# Mutating a nanobody against a ketosteroid isomerase-like protein

The target was a ketosteroid isomerase-like protein from Bacteroidota.

Target sequence: MSTKELVEKYFDAIINGRFEEISMYQSPSYVRWISGEGSWPFGGFQDEQRMAQIFGIIRERFPDGLKITINSIIVEGNKAVVQIRNYAKRIDGRIYDNQIVFLITVENGLITEQKEFLDTIMVNELFCGTLT

Starting nanobody, numbered sequentially along the chain: QVQLVESGGGLVQAGGSLRLSCAASGSSISTYAVGWYRQAPGKQRDFLAVITSGGSTKYADSVKGRFTISRDNAKNTAYLQMNSLKVEDTAVYYCAAWRSLSGTLSYWGQGTQVTVSS

This is the structural model for those sequences.
């Protein structure tokens, strides 16, 4: 399976909510990093507890879920860059509409690292700020 | 907390079979993916097979058709059936358990030696 095919299947599973399939594409040493360490509560390396908190915020604040659109995929060697649009309507009517770039590293046919770069002002305000 | 222990390794002639077990304790692994890996001396740890919590499987090309991963959640155990073994299958075999939606929380066993003689 090529790096491009692996990354396409991985994001297809995420976009369509087939979350149990994601583990087929991941190394057990898989790490997830989100930009903005020190700038908002969820910047930096993730662990299971931090990801559960993020998903809890999504369930509470965005009950219709996130709509993910892939805009671009660029692959070179064992790395991929994936640009998405991540859109959601918050329960109070505010709109989350974030342009996100992922840097994906693949080793031995498995994803080992995902770095996510996004508008941290928007995500901090809508995920972590007040809900009115 | 999950603790994993591999068993079933040993010496086997080429063409033979072994079944490895990955026994979990501490917590149920029913919500975890379980994978098998191996490491030969001086080599990187290589992926062999994974079974998801839902029972879907994926295999490395080098072992497709010879190895079968399975799980028994009632016994809190996963298995690797290895058939048609080759000398190049000689390695320490490890199991791992993890969940797909989090970052870096994974559990590894200590490994079991498999030696395939000609």
């Amino acid at each position: 399976m090529s790096t491009k095919e692996l990354v396409e299947k991985y994001f297809d599973a995420i976009i369509n909510g087939r979350f149990e399939e994601i583990s087929m594409y991941q190394s057990p040493s898989y790490v997830r990093w989100i930009s903005g360490e020190g700038s908002w509560p969820f910047g930096g390396f993730q662990d299971e507890q931090r990801m559960a908190q993020i998903f809890g915020i999504i369930r509470e604040r965005f009950p219709d879920g996130l709509k993910i659109t892939i805009n671009s995929i660029i692959v070179e060697g064992n790395k991929a860059v994936v640009q998405i649009r991540n859109y959601a309507k918050r329960i109070d009517g505010r709109i989350y509409d974030n342009q996100i770039v992922f840097l994906i590293t693949v080793e031995n046919g498995l994803i080992t690292e995902q770095k996510e770069f996004l508008d941290t002002i928007m995500v901090n305000e809508l995920f972590c700020g007040t809900l009115t | 907390q999950v603790q994993l222990v591999e068993s079933g390794g040993g010496l086997v002639q080429a063409g033979g079979s072994l079944r490895l077990s990955c026994a979990a304790s501490g917590s149920s692994i029913s919500t975890y993916a379980v994978g098998w890996y191996r490491q030969a001396p001086g080599k990187q740890r290589d992926f062999l097979a994974v079974i998801t919590s839902g029972g879907s499987t994926k295999y490395a090309d080098s072992v497709k058709g010879r190895f079968t991963i399975s799980r028994d959640n009632a016994k809190n155990t996963a298995y690797l059936q290895m058939n048609s073994l080759k000398v190049e299958d000689t390695a320490v075999y490890y199991c791992a358990a993890w969940r797909s939606l989090s970052g870096t929380l994974s559990y590894w066993g200590q490994g079991t030696q498999v030696t395939v003689s000609s």

All structures here were predicted, and every binding outcome was inferred from them rather than measured.

## Trial 1: Thr52 to Phe

Thr52, in the nanobody's CDR2, rested against target Met24. Changing it to Phe was predicted to be very harmful, and no reliable binding position emerged. The ring may have been too bulky beside Met24, which other CDR2 residues already surrounded.

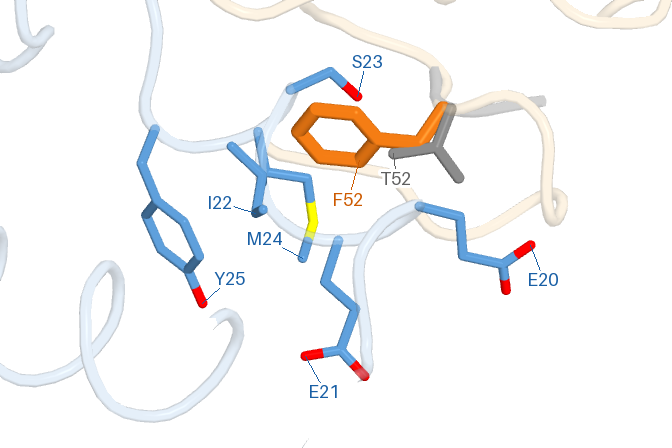
Thr52 to Phe on the parent's pose near target Met24, with the old side chain gray, the new one orange and target residues blue. Only one of the repeated predictions is pictured each time, with dashes for its possible hydrogen bonds; only those that persist from model to model count as bonds in the text.

## Trial 2: Val50 to Thr, Lys58 to Ile, Trp98 to Tyr

In CDR2, Val50 and Lys58 touched target Met24, and Lys58 hydrogen-bonded to the backbones of target Met24 and Gly109. Trp98, in CDR3, lay against target Ser23 and Pro28. The variant was far less likely to bind, by the model. Ile cannot make Lys's side-chain hydrogen bonds, which was one possible cause.

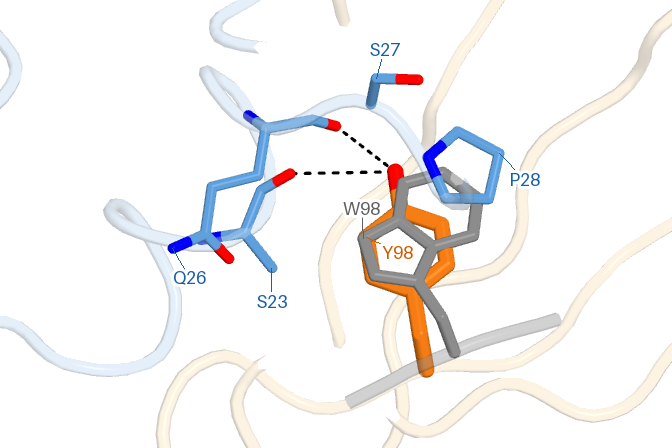
Trp98 to Tyr beside target Ser23 and Pro28.

## Trial 3: Trp98 to Phe, Ser100 to Tyr, Ser106 to Leu

These CDR3 positions together touched target Ile22, Ser23 and Pro28, while Ser100 and Ser106 hydrogen-bonded to the target backbone at Phe19 and Pro28, respectively. The mutations were predicted to diminish binding sharply. Larger side chains may have disrupted the serines' short polar contacts.

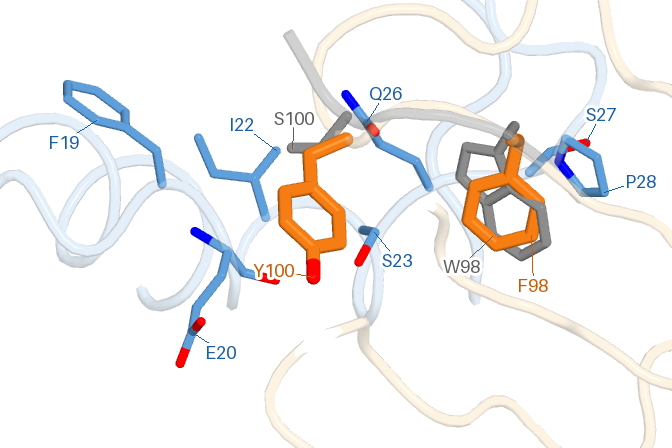
Ser100 to Tyr and Trp98 to Phe on the parent's pose, near target Phe19, Ser23 and Pro28.

## Trial 4: Lys58 to Leu, Trp98 to Glu, Leu101 to Phe

Lys58 met target Met24, Trp98 covered target Pro28, and CDR3's Leu101 sat against target Phe19 and Phe55. Replacing all three was predicted to be very harmful. Without a dependable structure, the loss could not be traced to any one mutation.

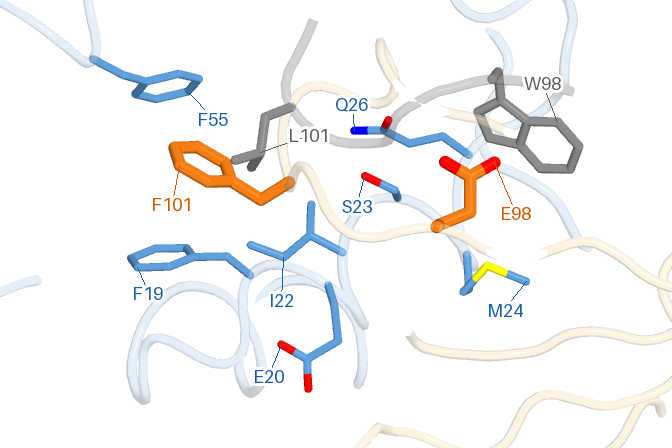
Leu101 to Phe and Trp98 to Glu near target Phe19, Ser23 and Phe55.

## Trial 5: Trp98 to Pro

This mutation removed the broad ring lying on target Ser23 and Pro28. Predicted binding fell steeply. Pro offers much less surface and restricts the backbone, so it probably cost packing, loop shape or both.

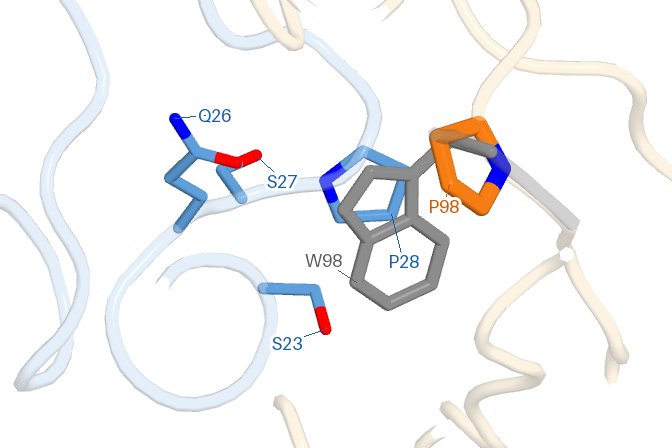
Trp98 to Pro on the parent's pose, beside target Ser23 and Pro28.

## Trial 6: Gly54 to Lys, Lys58 to Ile, Ser106 to Trp

Gly54, in CDR2, only grazed target Glu20, whereas Lys58 and Ser106 hydrogen-bonded to the target backbone. By the model, the variant was much less likely to bind. Losing those bonds may have outweighed any attraction between the new Lys and target Glu20.

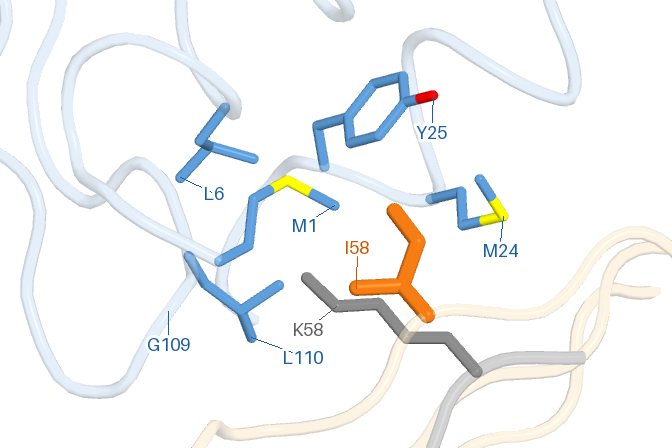
Lys58 to Ile near target Met24 and Gly109.

## Trial 7: Ser106 to Thr

Ser106 touched target Pro28 and hydrogen-bonded to its backbone. Thr, which keeps the hydroxyl and adds a methyl group, was predicted to be harmful, though less so than the earlier changes. It made the same contacts, so these did not explain the decline.

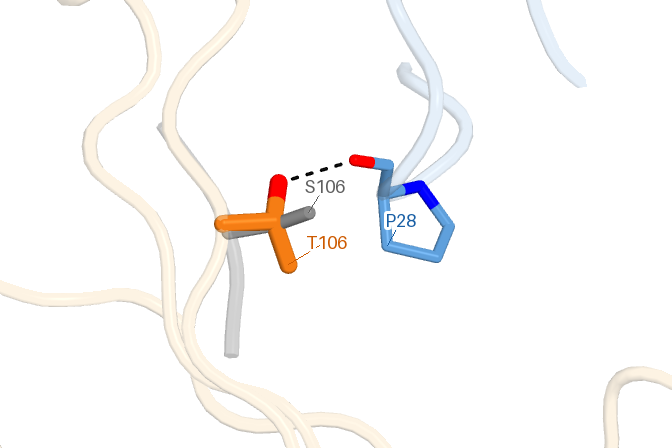
Ser106 to Thr beside target Pro28.

## Trial 8: Ala33 to Ser, Leu101 to Val, Gly103 to Arg

Ala33, in CDR1, brushed target Ser23. In CDR3, Leu101 contacted target Phe19 and Phe55, and Gly103 skimmed the target around Tyr30 and Arg32. The combination was predicted to diminish binding greatly. Val may have fallen short of the aromatic rings, or Arg may have lacked room.

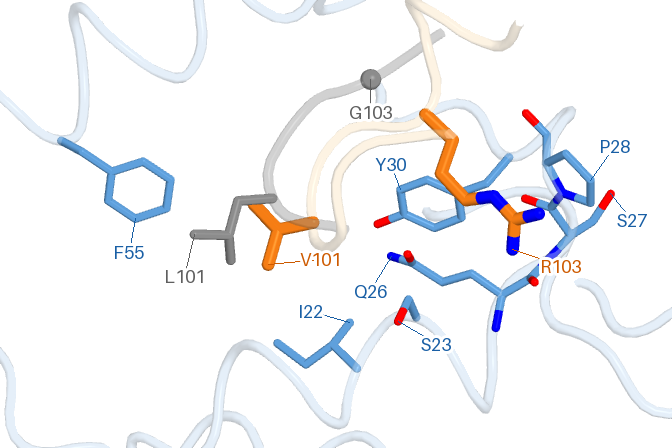
Gly103 to Arg and Leu101 to Val on the parent's pose, near target Tyr30 and Phe55.

## Trial 9: Lys58 to Ile, Ser102 to Leu, Thr104 to Tyr

Lys58 bonded to the target backbone, while CDR3's Ser102 and Thr104 touched target Glu48 and Val31, respectively. The set was predicted to be very harmful. Lost hydrogen bonds and a crowded CDR3 were both plausible causes.

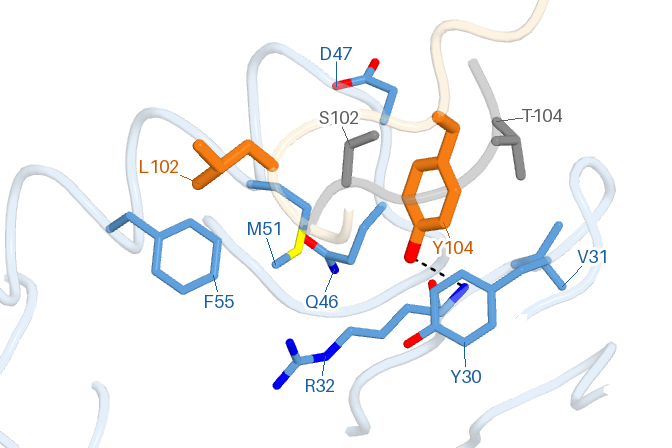
Thr104 to Tyr and Ser102 to Leu near target Tyr30, Val31 and Met51.

## Trial 10: Arg99 to Trp, Ser102 to Phe, Ser106 to Thr

Arg99, in CDR3, formed a salt bridge with target Glu48, which Ser102 also touched, and Ser106 met target Pro28. The variant was far less likely to bind, by the model, so the starting nanobody remained the parent sequence. Thr106 had been unfavorable alone, and one or both new rings probably added to the damage.

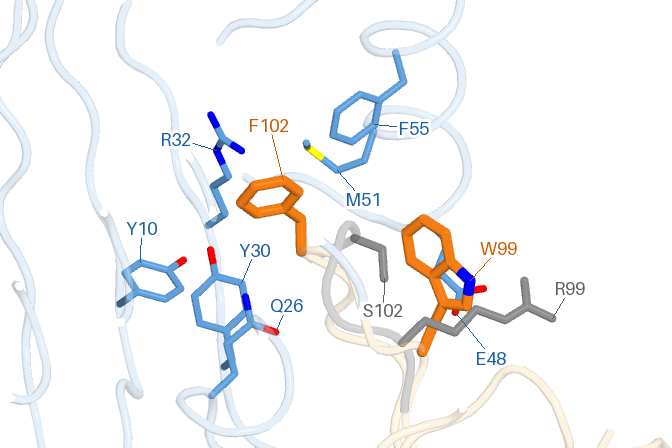
Ser102 to Phe and Arg99 to Trp near target Glu48 and Met51.

## Trial 11: Arg99 to Trp, Ser102 to Gly, Leu105 to Ala

All three CDR3 residues faced target Glu48: Arg99 paired with its charge, Ser102 leaned on it and Leu105 hardly reached it. The mutations were predicted to boost binding, and the variant became the parent sequence.

Trp99 spread over target Glu48, Met51 and Ala52, Gly102 made only glancing contacts, and Ala105 made no lasting ones. Nanobody Tyr32 and Trp98 gained hydrogen bonds to target Glu48 and Gln26, respectively, while Lys58 lost its bond to target Gly109. Broader packing may have compensated for the salt bridge, but no single mutation could be credited.

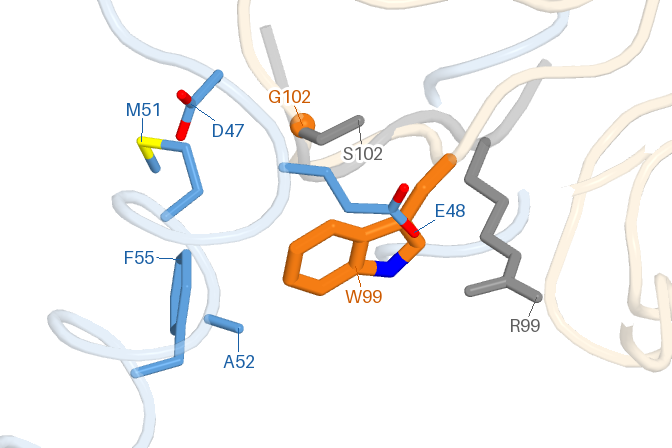
Arg99 to Trp and Ser102 to Gly near target Glu48, Met51 and Ala52.

## Trial 12: Val50 to Phe, Gly103 to His, Thr104 to Leu

Val50 touched target Met24, and Gly103 lightly brushed target Tyr30 and its surroundings. Thr104 lay against target Val31 and hydrogen-bonded to the backbone of target Gln46. Enlarging all three was predicted to be very harmful. Crowding was a possible reason, as was losing Thr's hydroxyl.

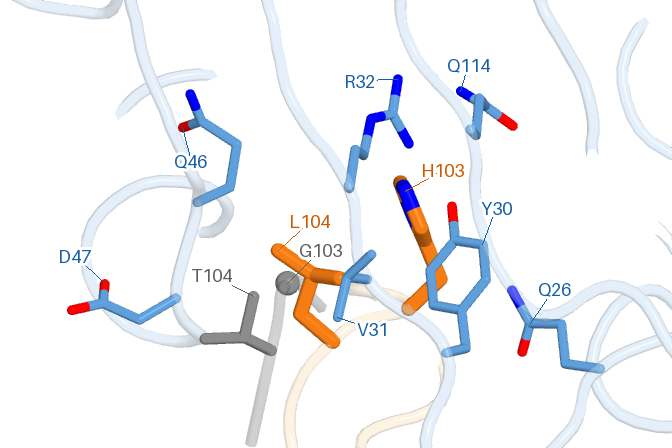
Gly103 to His and Thr104 to Leu on the parent's pose, near target Tyr30, Val31 and Gln46.

## Trial 13: Gly102 to Phe

Gly102 made faint contact with target Tyr30, Arg32, Glu48 and Met51. Phe was predicted to diminish binding severely, leaving the nanobody's placement uncertain. Light contact need not mean spare room, and the ring probably did not fit.

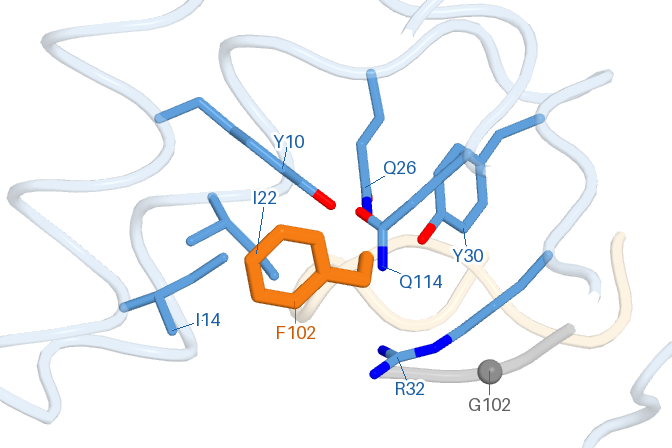
Gly102 to Phe on the parent's pose, near target Tyr30 and Arg32.

## Trial 14: Gly102 to Leu

The same Gly, close to target Glu48 and Met51, received a branched aliphatic side chain. This too was predicted to be very harmful. With Ser and Gly accommodated but neither Phe nor Leu, the position appeared to need a small residue.

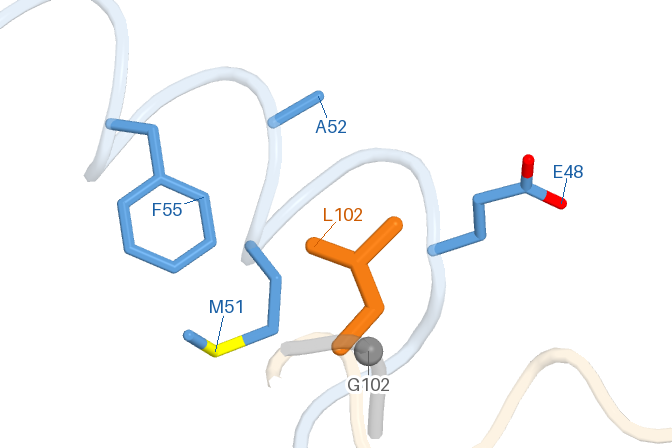
Gly102 to Leu near target Glu48 and Met51.

## Trial 15: Lys58 to Arg

Lys58 lay along target Met24 and hydrogen-bonded to its backbone. Arg was predicted to boost binding greatly and was carried into the parent sequence.

Arg58 kept both interactions and also reached target Tyr25, while nanobody framework residue Gln44 gained a hydrogen bond to target Asn108. Unlike Ile and Leu, Arg preserves the positive charge and donates side-chain hydrogen bonds. Its longer reach and flat tip probably added packing without sacrificing the polar anchor.

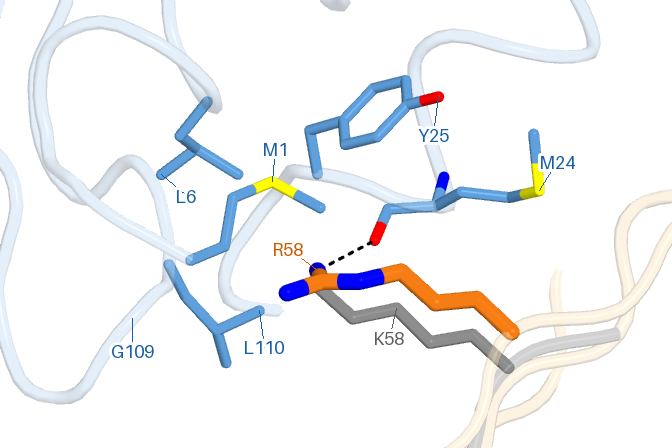
Lys58 to Arg near target Met24, Tyr25 and Gly109.

## Trial 16: Trp99 to Arg, Leu101 to Phe, Gly102 to Ser

Trp99 covered target Glu48, Met51 and Ala52, Leu101 touched target Phe19 and Phe55, and Gly102 grazed the nearby surface. Restoring the original Arg99 and Ser102 while introducing Phe101 was predicted to be helpful, and this became the parent sequence.

Phe101 kept Leu's partners and added target Ile22, Arg32 and Met51. Arg99 regained its salt bridge to target Glu48, and the nanobody backbone at positions 99 and 101 to 103 hydrogen-bonded to target Tyr30. Nanobody Tyr32 let go of target Glu48, and Ser100 of target Ser23.

Phe may have filled the largely hydrophobic site more fully, although it was never tested alone. Its presence here suggested that its companions had caused the loss in trial 4.

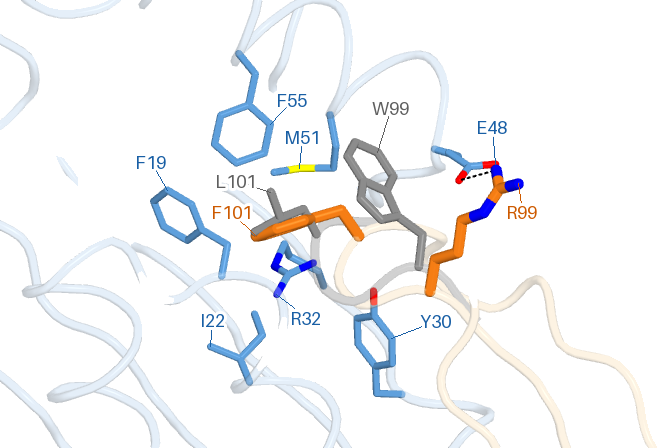
Leu101 to Phe and Trp99 to Arg near target Phe19, Glu48 and Phe55.

## Trial 17: Val50 to Ile, Gly54 to Asp, Arg99 to Gly

Val50 contacted target Met24, Gly54 just reached target Glu20, and Arg99 paired with target Glu48. The variant was far less likely to bind, by the model. Removing the salt bridge and placing Asp near an acidic target residue could both have contributed.

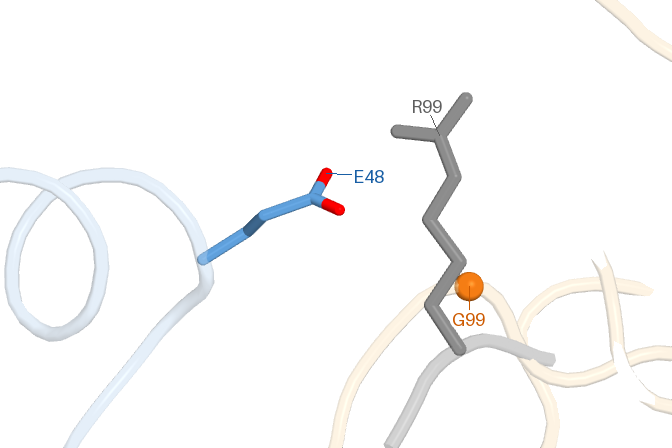
Arg99 to Gly on the parent's pose, beside target Glu48.

## Trial 18: Thr52 to Leu, Trp98 to Lys, Ser100 to Leu

Thr52 touched target Met24. Trp98 lay against target Ser23, Pro28 and Tyr30 and hydrogen-bonded to target Gln26, while Ser100 bonded to the backbone of target Phe19. The mutations were predicted to be very harmful and were not kept. Losing the ring and the hydroxyls probably removed interactions that Lys and Leu could not replace.

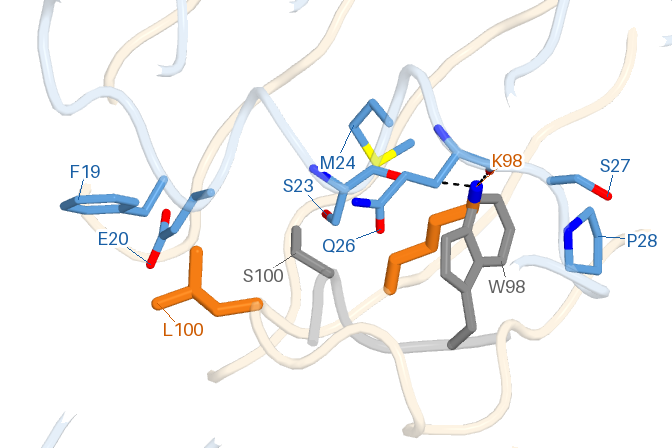
Ser100 to Leu and Trp98 to Lys near target Phe19, Gln26 and Pro28.

## The resulting design: Lys58 to Arg, Leu101 to Phe, Leu105 to Ala

The best design came from trial 16. With these three net mutations, it had a confidently modelled interface and was predicted to be far more likely to bind than the starting nanobody.

Final sequence: QVQLVESGGGLVQAGGSLRLSCAASGSSISTYAVGWYRQAPGKQRDFLAVITSGGSTRYADSVKGRFTISRDNAKNTAYLQMNSLKVEDTAVYYCAAWRSFSGTASYWGQGTQVTVSS

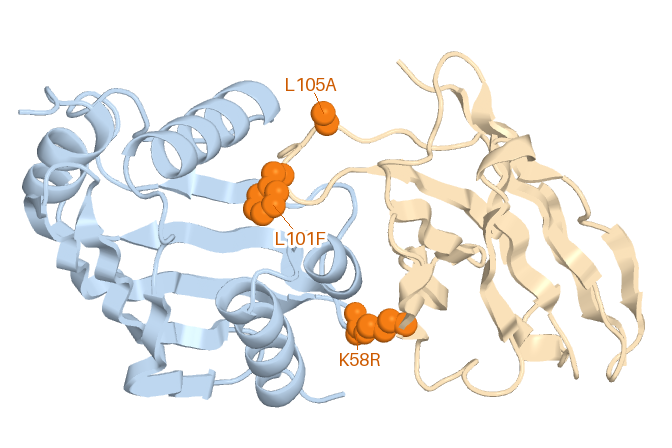
The whole final complex, with the target pale blue, the nanobody pale orange and side chains differing from the start as orange spheres.

## What this target wants from a binder

The predictions favored an interface carried by CDR2 and CDR3. Around target Met24, they preferred Arg58, which combined packing with backbone hydrogen bonds, and compact Thr52 over a ring. In CDR3, the favored combination placed broad Trp98 over target Pro28, aromatic Phe101 against target Phe19 and Phe55, and Arg99 beside target Glu48, where Trp was also accommodated. Ser100 and Ser106 supplied small hydroxyl side chains that bonded to the target backbone.

The clearest changes to avoid were Phe at nanobody position 52, Pro at 98, bulky residues at 102 and, less severely, Thr at 106. Aliphatic residues at 58 and larger ones at 100, 103 or 104 also fared poorly in the predictions, but were only tried alongside other mutations.